# Mutational analysis of a minibinder against a bacterial clan AA aspartic protease

The target was a bacterial clan AA aspartic protease.

Target sequence: MANNVYLVCWESHDYFGIGVQIQNLAGDVYSASETLIQLDTGYSGELLIPELIFESLQLDTWELPISLPTYGSTITGESFSFRQAPVKIIIPKINKEYYATAQTFNGCTRLLIGRAFLRHFKVILDWQGKQTCLMVPKT

Starting minibinder sequence: RPFRVKLFTLDELRAADVRVLFHVVDDPEDGASFSIARLTYEGKTYAALIFVERGDVVIRAVPLDDQ

Co-folded model of the target and the binder:
């Protein structure tokens, strides 16, 4: 059962990360090629993006109301009121796509994949091999 | 360039061909839900977000450029 998997890896230079494309619901992409995005288990959401990316993908078009659970905190314990909208996250190396909620806040310059998205995967952080890998079922 | 957002009425949604692509209902504490859908209406296809806000159904849709 569990022995039918393979690994898909990305080089990890300064941080552990995986390569994705981010699409709005109309199919526009932030970048034509995959973007290596840092994994941060300290972030509880799915995808944190810079305010400029939120704007460039025009995610306010599909912005969810503030009454949804949008609060998060930094490692310093600060709480933020997030803006949020759905996106499609595409992982080209495994030919999979996921609907996810992207979050941002005023002045945000961070681009992170958080715990809620990582629940899709078994993730290997290989510091000595300088790579980040996902375990992918062969079927 | 800003999207040309169409706010569908319920009558327009009833007239549309609706394909739900994704639906979130699984937080029983918050009760929040939304749907991502593909709508076809009057020969045009739209990328839509559907949710409830203050008891009203909100349908925000953007035409897709495959026509």

All structures were computed, and every effect came from comparing predicted interfaces rather than from measurement.

## 1. L21G/S33D

In the starting binder, L21 on the first strand rested against target Y99, while S33 on the second had no stable partner. Incorporating L21G/S33D was predicted to reduce affinity, and the starting design remained the running best. The candidate could not be placed reliably on the target. Glycine probably removed useful nonpolar contact, although either mutation could also have destabilized its strand.

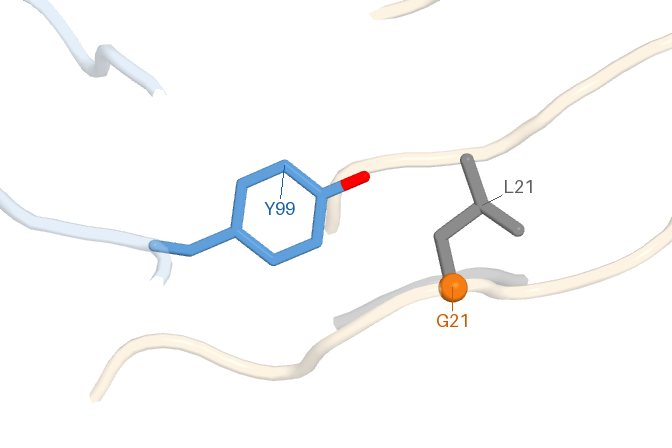
L21G beside target Y99, with the old side chain in gray, the new residue in orange and the target in blue. Throughout, dashed lines are the polar contacts of just the one model drawn; the discussion ignores those that don't recur across predictions.

## 2. I36N/L49F

Binder I36, on the second strand, touched target L25, P86 and Y99; binder L49, on the third, touched target W62, L64 and P86. With I36N/L49F, predicted binding suffered severely, and the pair was dropped. No dependable binding arrangement emerged. A polar amide may have suited this largely hydrophobic surface poorly, and the rigid phenyl ring may have crowded it.

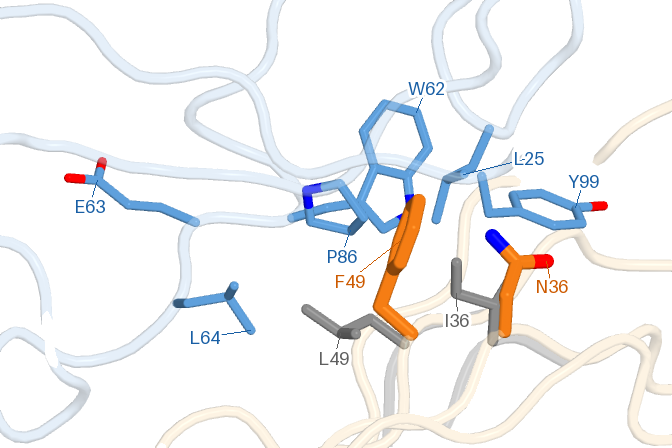
I36N/L49F overlaid on the earlier pose, with target L25, W62, L64, P86 and Y99.

## 3. I36K/A48V

This candidate changed binder I36, which lay against target L25, P86 and Y99, and third-strand A48, which grazed target L25. The predicted binding call for I36K/A48V was a large loss, so neither mutation was kept. The binder's placement was again uncertain. Burying a lysine charge among nonpolar groups was a plausible cost, as was the added bulk at position 48.

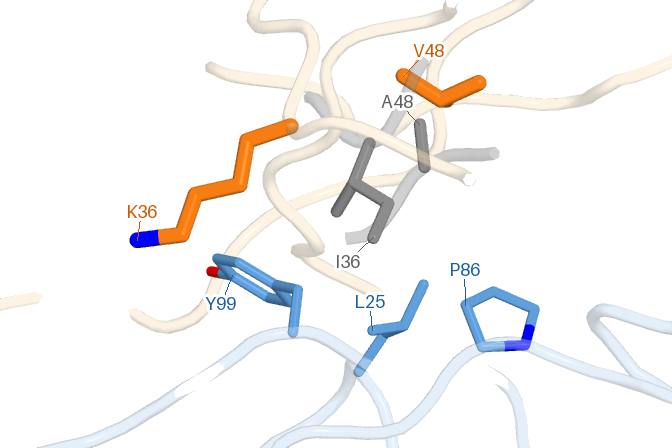
I36K/A48V overlaid on the earlier pose, with target L25, P86 and Y99.

## 4. F3Y/D30E

F3, in the binder's N-terminal loop, nestled against target A26, Q58, T61 and W62, with a backbone hydrogen bond to Q58. Binder D30, in another loop, made no lasting contact. Incorporating F3Y/D30E was predicted to boost affinity, and this candidate became the running best.

Y3 preserved the phenylalanine's contacts and added hydrogen bonds to target N24 and D28, whereas E30 only brushed target S67. The new hydroxyl was the likelier contributor, though the mutations were not tested separately.

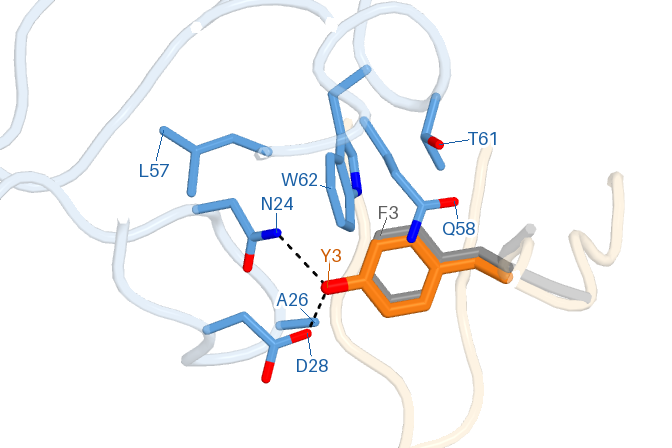
F3Y among target N24, A26, D28, Q58, T61 and W62.

## 5. Y3R/E53G

Binder Y3 combined ring packing with hydrogen bonds to target N24, D28 and Q58, and third-strand E53 leaned on target P65. In the case of Y3R/E53G, modelled binding suffered, and the running best stood.

R3 formed a salt bridge with target D28 and still touched A26, but lost target N24, Q58, T61 and W62. G53 had no regular partner, and binder L49 left target P86. New contacts from binder V5 to target T61 and binder A47 to target W62 apparently could not compensate, even alongside the salt bridge.

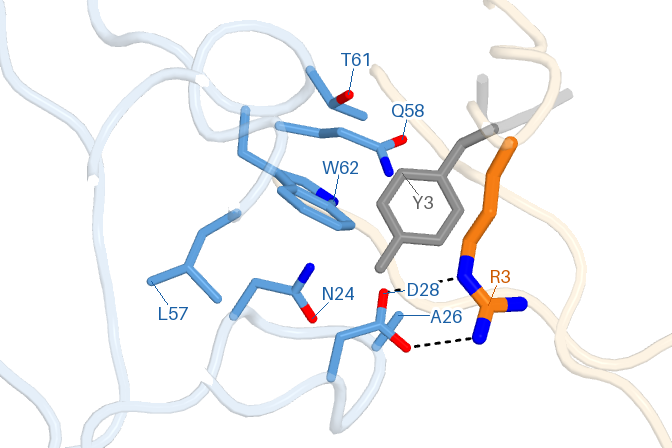
Y3R with target N24, A26, D28, Q58, T61 and W62.

## 6. Y3L/L64F

Binder Y3 spanned the target patch around N24, D28 and W62, and the binder's own L64, in its C-terminal loop, touched target A26. The computed call for Y3L/L64F was a large loss of binding, and both were discarded.

F64 still met target A26. L3 reached target Q58, T61 and W62 but made none of the tyrosine's hydrogen bonds, and binder F34 lost target P86. Hydrophobicity alone seemed insufficient at position 3, although F64 may have added a penalty.

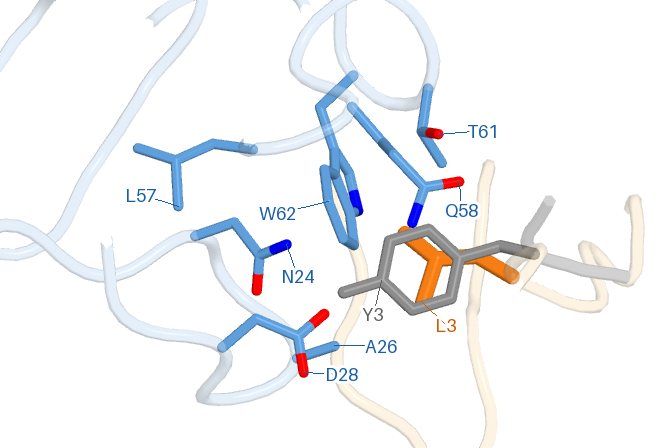
Y3L with target N24, A26, D28, Q58, T61 and W62.

## 7. F22H/E53Y

F22, on the binder's first strand, sat against target Y99, and binder E53 against target P65. Incorporating F22H/E53Y raised the expected affinity, and both mutations were carried forward.

H22 stayed on target Y99, while Y53 only skimmed target S67. Binder A47 gained a backbone hydrogen bond to target W62, as binder F34 and L49 drew away from target P86. The sheet may have settled differently, but these contacts did not clearly explain the gain.

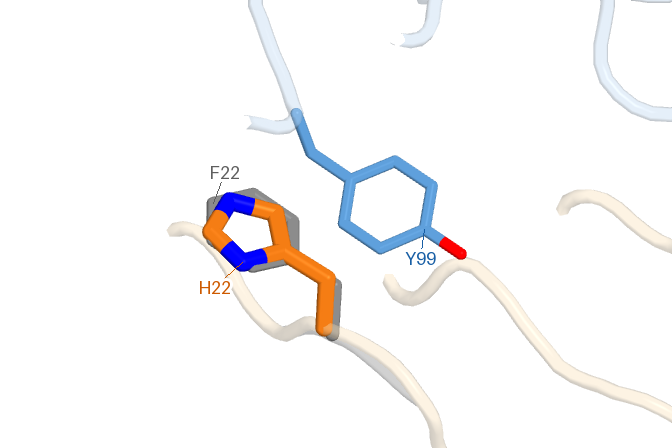
F22H beside target Y99.

## 8. F34I/I36M

On the binder's second strand, F34 touched target L64, and I36 touched target L25, P86 and Y99. As for F34I/I36M, predicted binding deteriorated sharply, leaving the running best unchanged.

Both positions kept their partners, and I34 also reached target L68, so lost contacts offered no explanation. Shape may have mattered: position 34 gave up a flat ring, and position 36 received a longer, more flexible side chain.

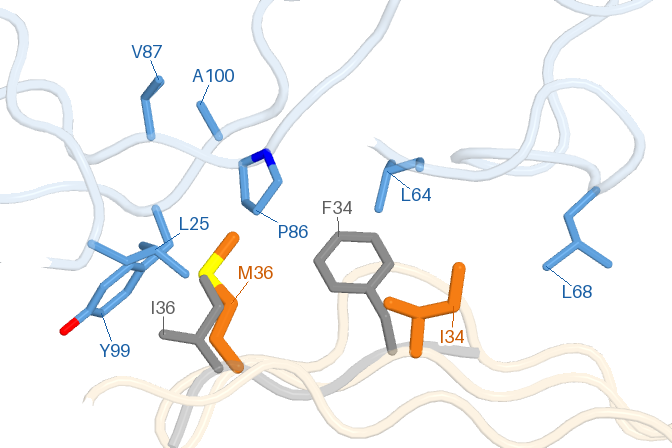
F34I/I36M with target L25, L64, L68, P86 and Y99.

## 9. D26I/F34Y

Binder D26, on the first strand, lacked a consistent partner, while binder F34 lay on target L64. The predicted binding call for D26I/F34Y was a gain, making this the running best.

I26 met target L68, and Y34 covered target L64 and P86 while hydrogen bonding to T101. Binder L49 recovered target P86, and binder F51 and Y53 reached target I66. Broader nonpolar packing and the added hydroxyl could both have contributed.

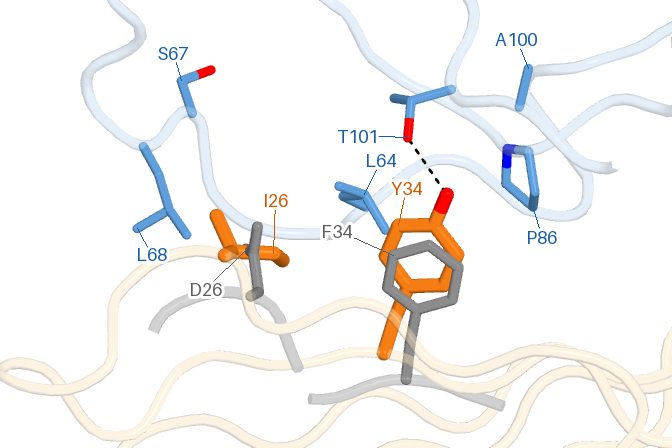
D26I/F34Y with target L64, L68, P86 and T101.

## 10. A48W/L49V

On the binder's third strand, A48 lightly touched target L25 and W62, and L49 fitted against target W62, L64 and P86. Incorporating A48W/L49V was predicted to reduce affinity greatly, and the candidate was set aside.

W48 found no stable partner, and V49 fell short of target L64. Binder A47 lost its bond to target W62, and binder L64 left target A26. The bulky indole may have disturbed the strand's seating while valine underfilled the leucine's space.

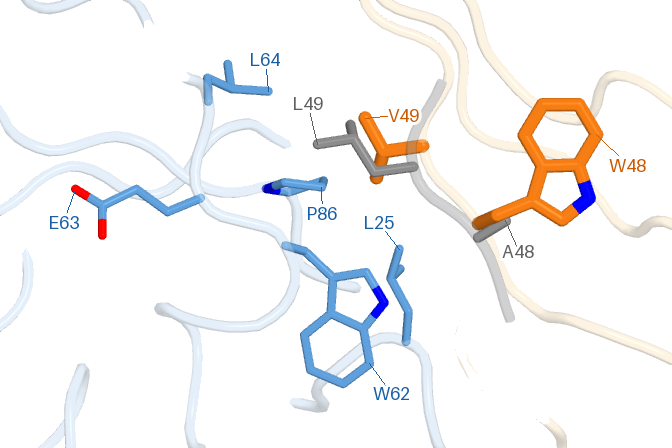
A48W/L49V with target L25, W62, L64 and P86.

## 11. Y34F/I36T

Binder Y34 contacted target L64 and P86 and hydrogen bonded to T101; binder I36 contacted target L25, P86 and Y99. With Y34F/I36T, computed binding was essentially unaffected, and the running best was retained.

The bond to target T101 and position 36's contact with target Y99 disappeared, but the other packing survived. The hydroxyl at 34 thus seemed dispensable, unless threonine offset its loss. Threonine may have been tolerated because, like isoleucine, it branches at the β-carbon and suits a strand.

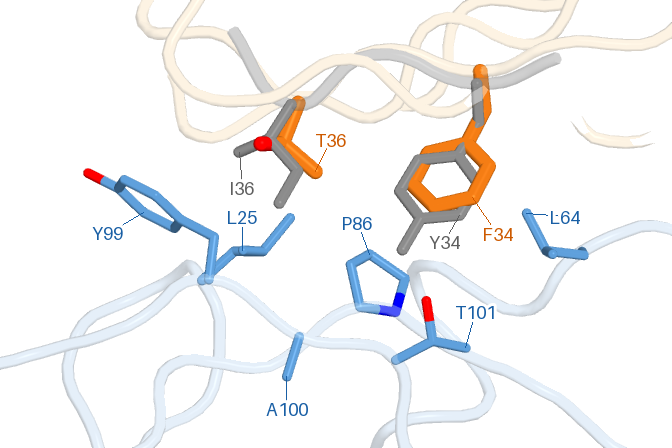
Y34F/I36T with target L25, L64, P86, Y99 and T101.

## 12. Y34W/A48F

Binder Y34 engaged target L64, P86 and T101, while binder A48 lay just within reach of target L25 and W62. The modelled call for Y34W/A48F was a large loss of binding, and neither was adopted.

The binder shifted. W34 kept target P86 and T101 but exchanged target L64 for Y99 and A100, and F48 made no persistent contact. Binder R1 moved from target Q58 to A26, binder F51 reached target L64, and binder Y3 lost target N24 and A26. Either enlarged side chain could have displaced the sheet and, with it, the N-terminal loop.

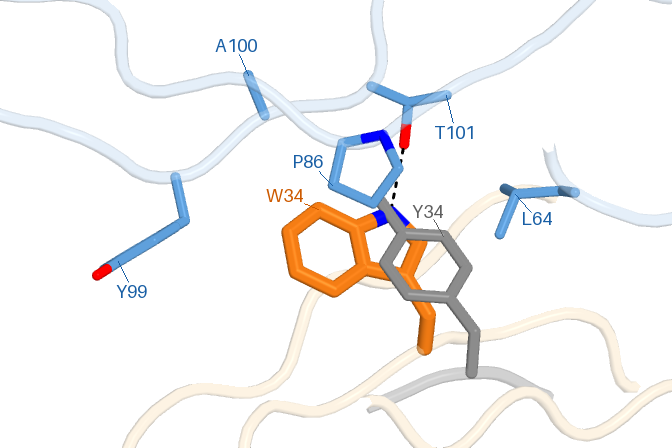
Y34W with target L64, P86, Y99, A100 and T101.

## 13. I36V/Y53E

Binder I36 rested on target L25, P86 and Y99, and binder Y53 now lay against target I66 and L68. Incorporating I36V/Y53E was predicted to boost affinity, and the candidate became the running best.

V36 kept the isoleucine's partners with a smaller side chain, and the restored E53 hydrogen bonded to target S67. Valine may have fitted more comfortably, though its effect was not separated from the glutamate's.

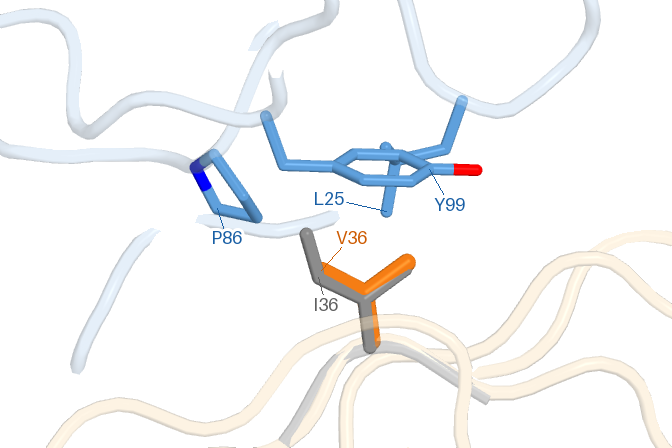
I36V with target L25, P86 and Y99.

## 14. S35W/E53S

S35, on the binder's second strand, had no regular target contact, whereas binder E53 bonded to target S67. On the matter of S35W/E53S, predicted binding was about the same, and the running best stayed. Neither new residue engaged the target consistently, suggesting that position 35 lay outside the interface and that the bond to S67 contributed little.

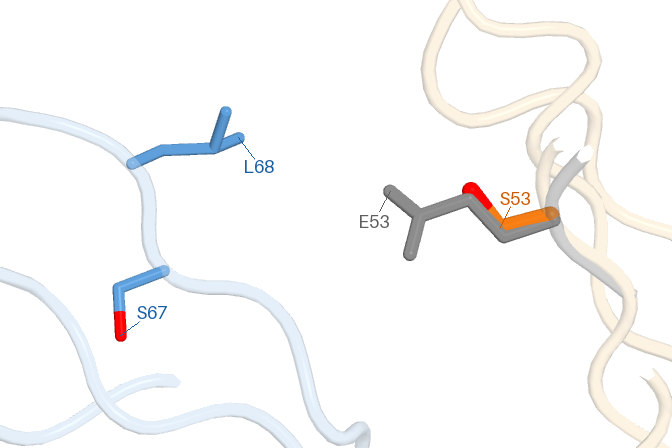
E53S near target S67 and L68.

## 15. E53R/R54K

Binder E53 bonded to target S67, and the adjoining loop residue R54 had no settled partner. The computed binding call for E53R/R54K was no appreciable change, so the pair was not carried forward. R53 merely grazed target P65 and I66, and K54 remained unengaged. Tolerance of a charge reversal suggested that position 53 was peripheral.

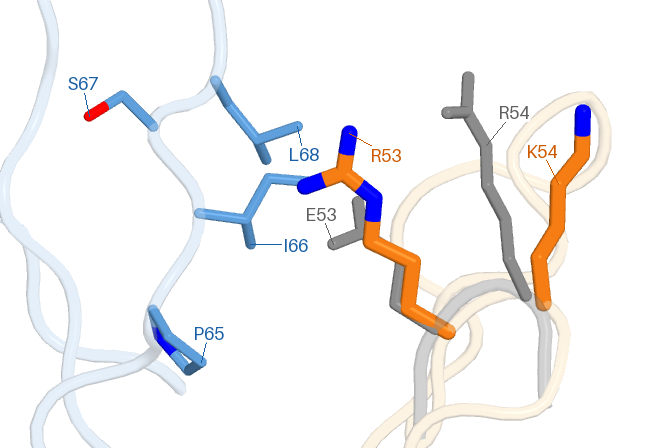
E53R/R54K near target P65, I66, S67 and L68.

## 16. A48F/L49V

Binder A48 brushed target L25 and W62, while binder L49 contacted target W62, L64 and P86. Incorporating A48F/L49V greatly reduced the predicted affinity, and the running best was kept.

F48 gained no steady partner, V49 lost target L64, and the backbone bond between binder A47 and target W62 broke. As in candidate 10, excess bulk at 48, insufficient reach at 49, or both were the probable cause.

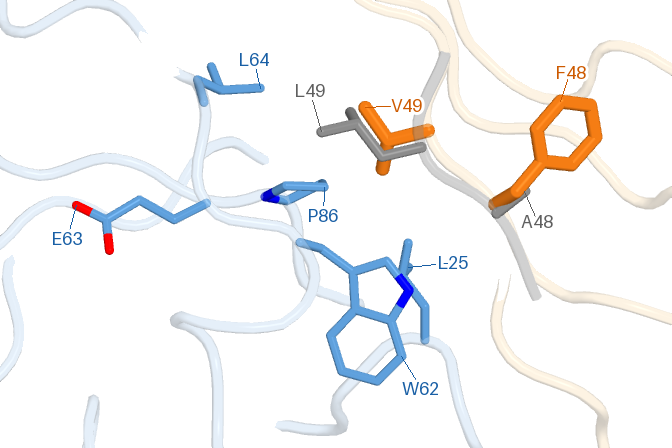
A48F/L49V with target L25, W62, L64 and P86.

## The resulting design and the target's preferences

Candidate 13 was the best overall and was predicted to bind far better than the start, with a confidently modelled interface. It carried F3Y/F22H/D26I/D30E/F34Y/I36V.

Final sequence: RPYRVKLFTLDELRAADVRVLHHVVIDPEEGASYSVARLTYEGKTYAALIFVERGDVVIRAVPLDDQ

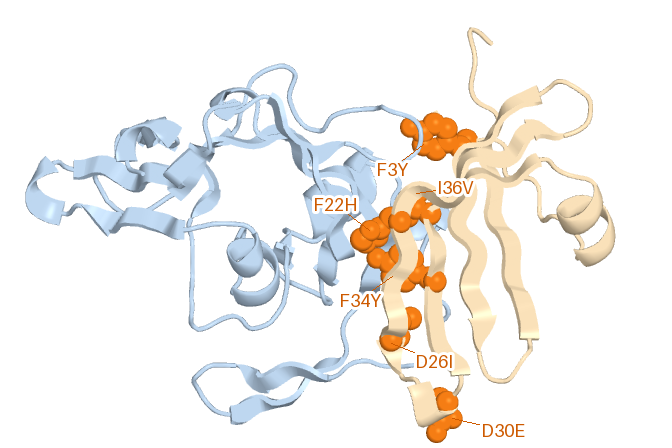
The final complex, with the target in pale blue, the binder in pale orange and side chains differing from the start as orange spheres.

The predictions favored a largely hydrophobic sheet, with binder positions 34, 36 and 49 covering target L25, W62, L64, P86 and Y99. The preferred side chains were tyrosine or phenylalanine at 34, a compact β-branched residue such as valine at 36, and leucine at 49 beside alanine at 48. In the binder's N-terminal loop, they favored tyrosine at 3, which combined ring packing with hydrogen bonds to target N24 and D28.

Around this core, binder L21 and H22 met target Y99, binder A47 and V62 met target W62, and binder F51 met target P65. Binder position 53 accepted varied chemistry.

Because mutations came in pairs, individual preferences remained inferences. Within that limit, the predictions favored avoiding arginine or leucine at binder position 3, glycine at 21, isoleucine or tryptophan at 34, and asparagine, lysine or methionine at 36. Every candidate that enlarged A48 or replaced L49 was predicted to bind far more weakly.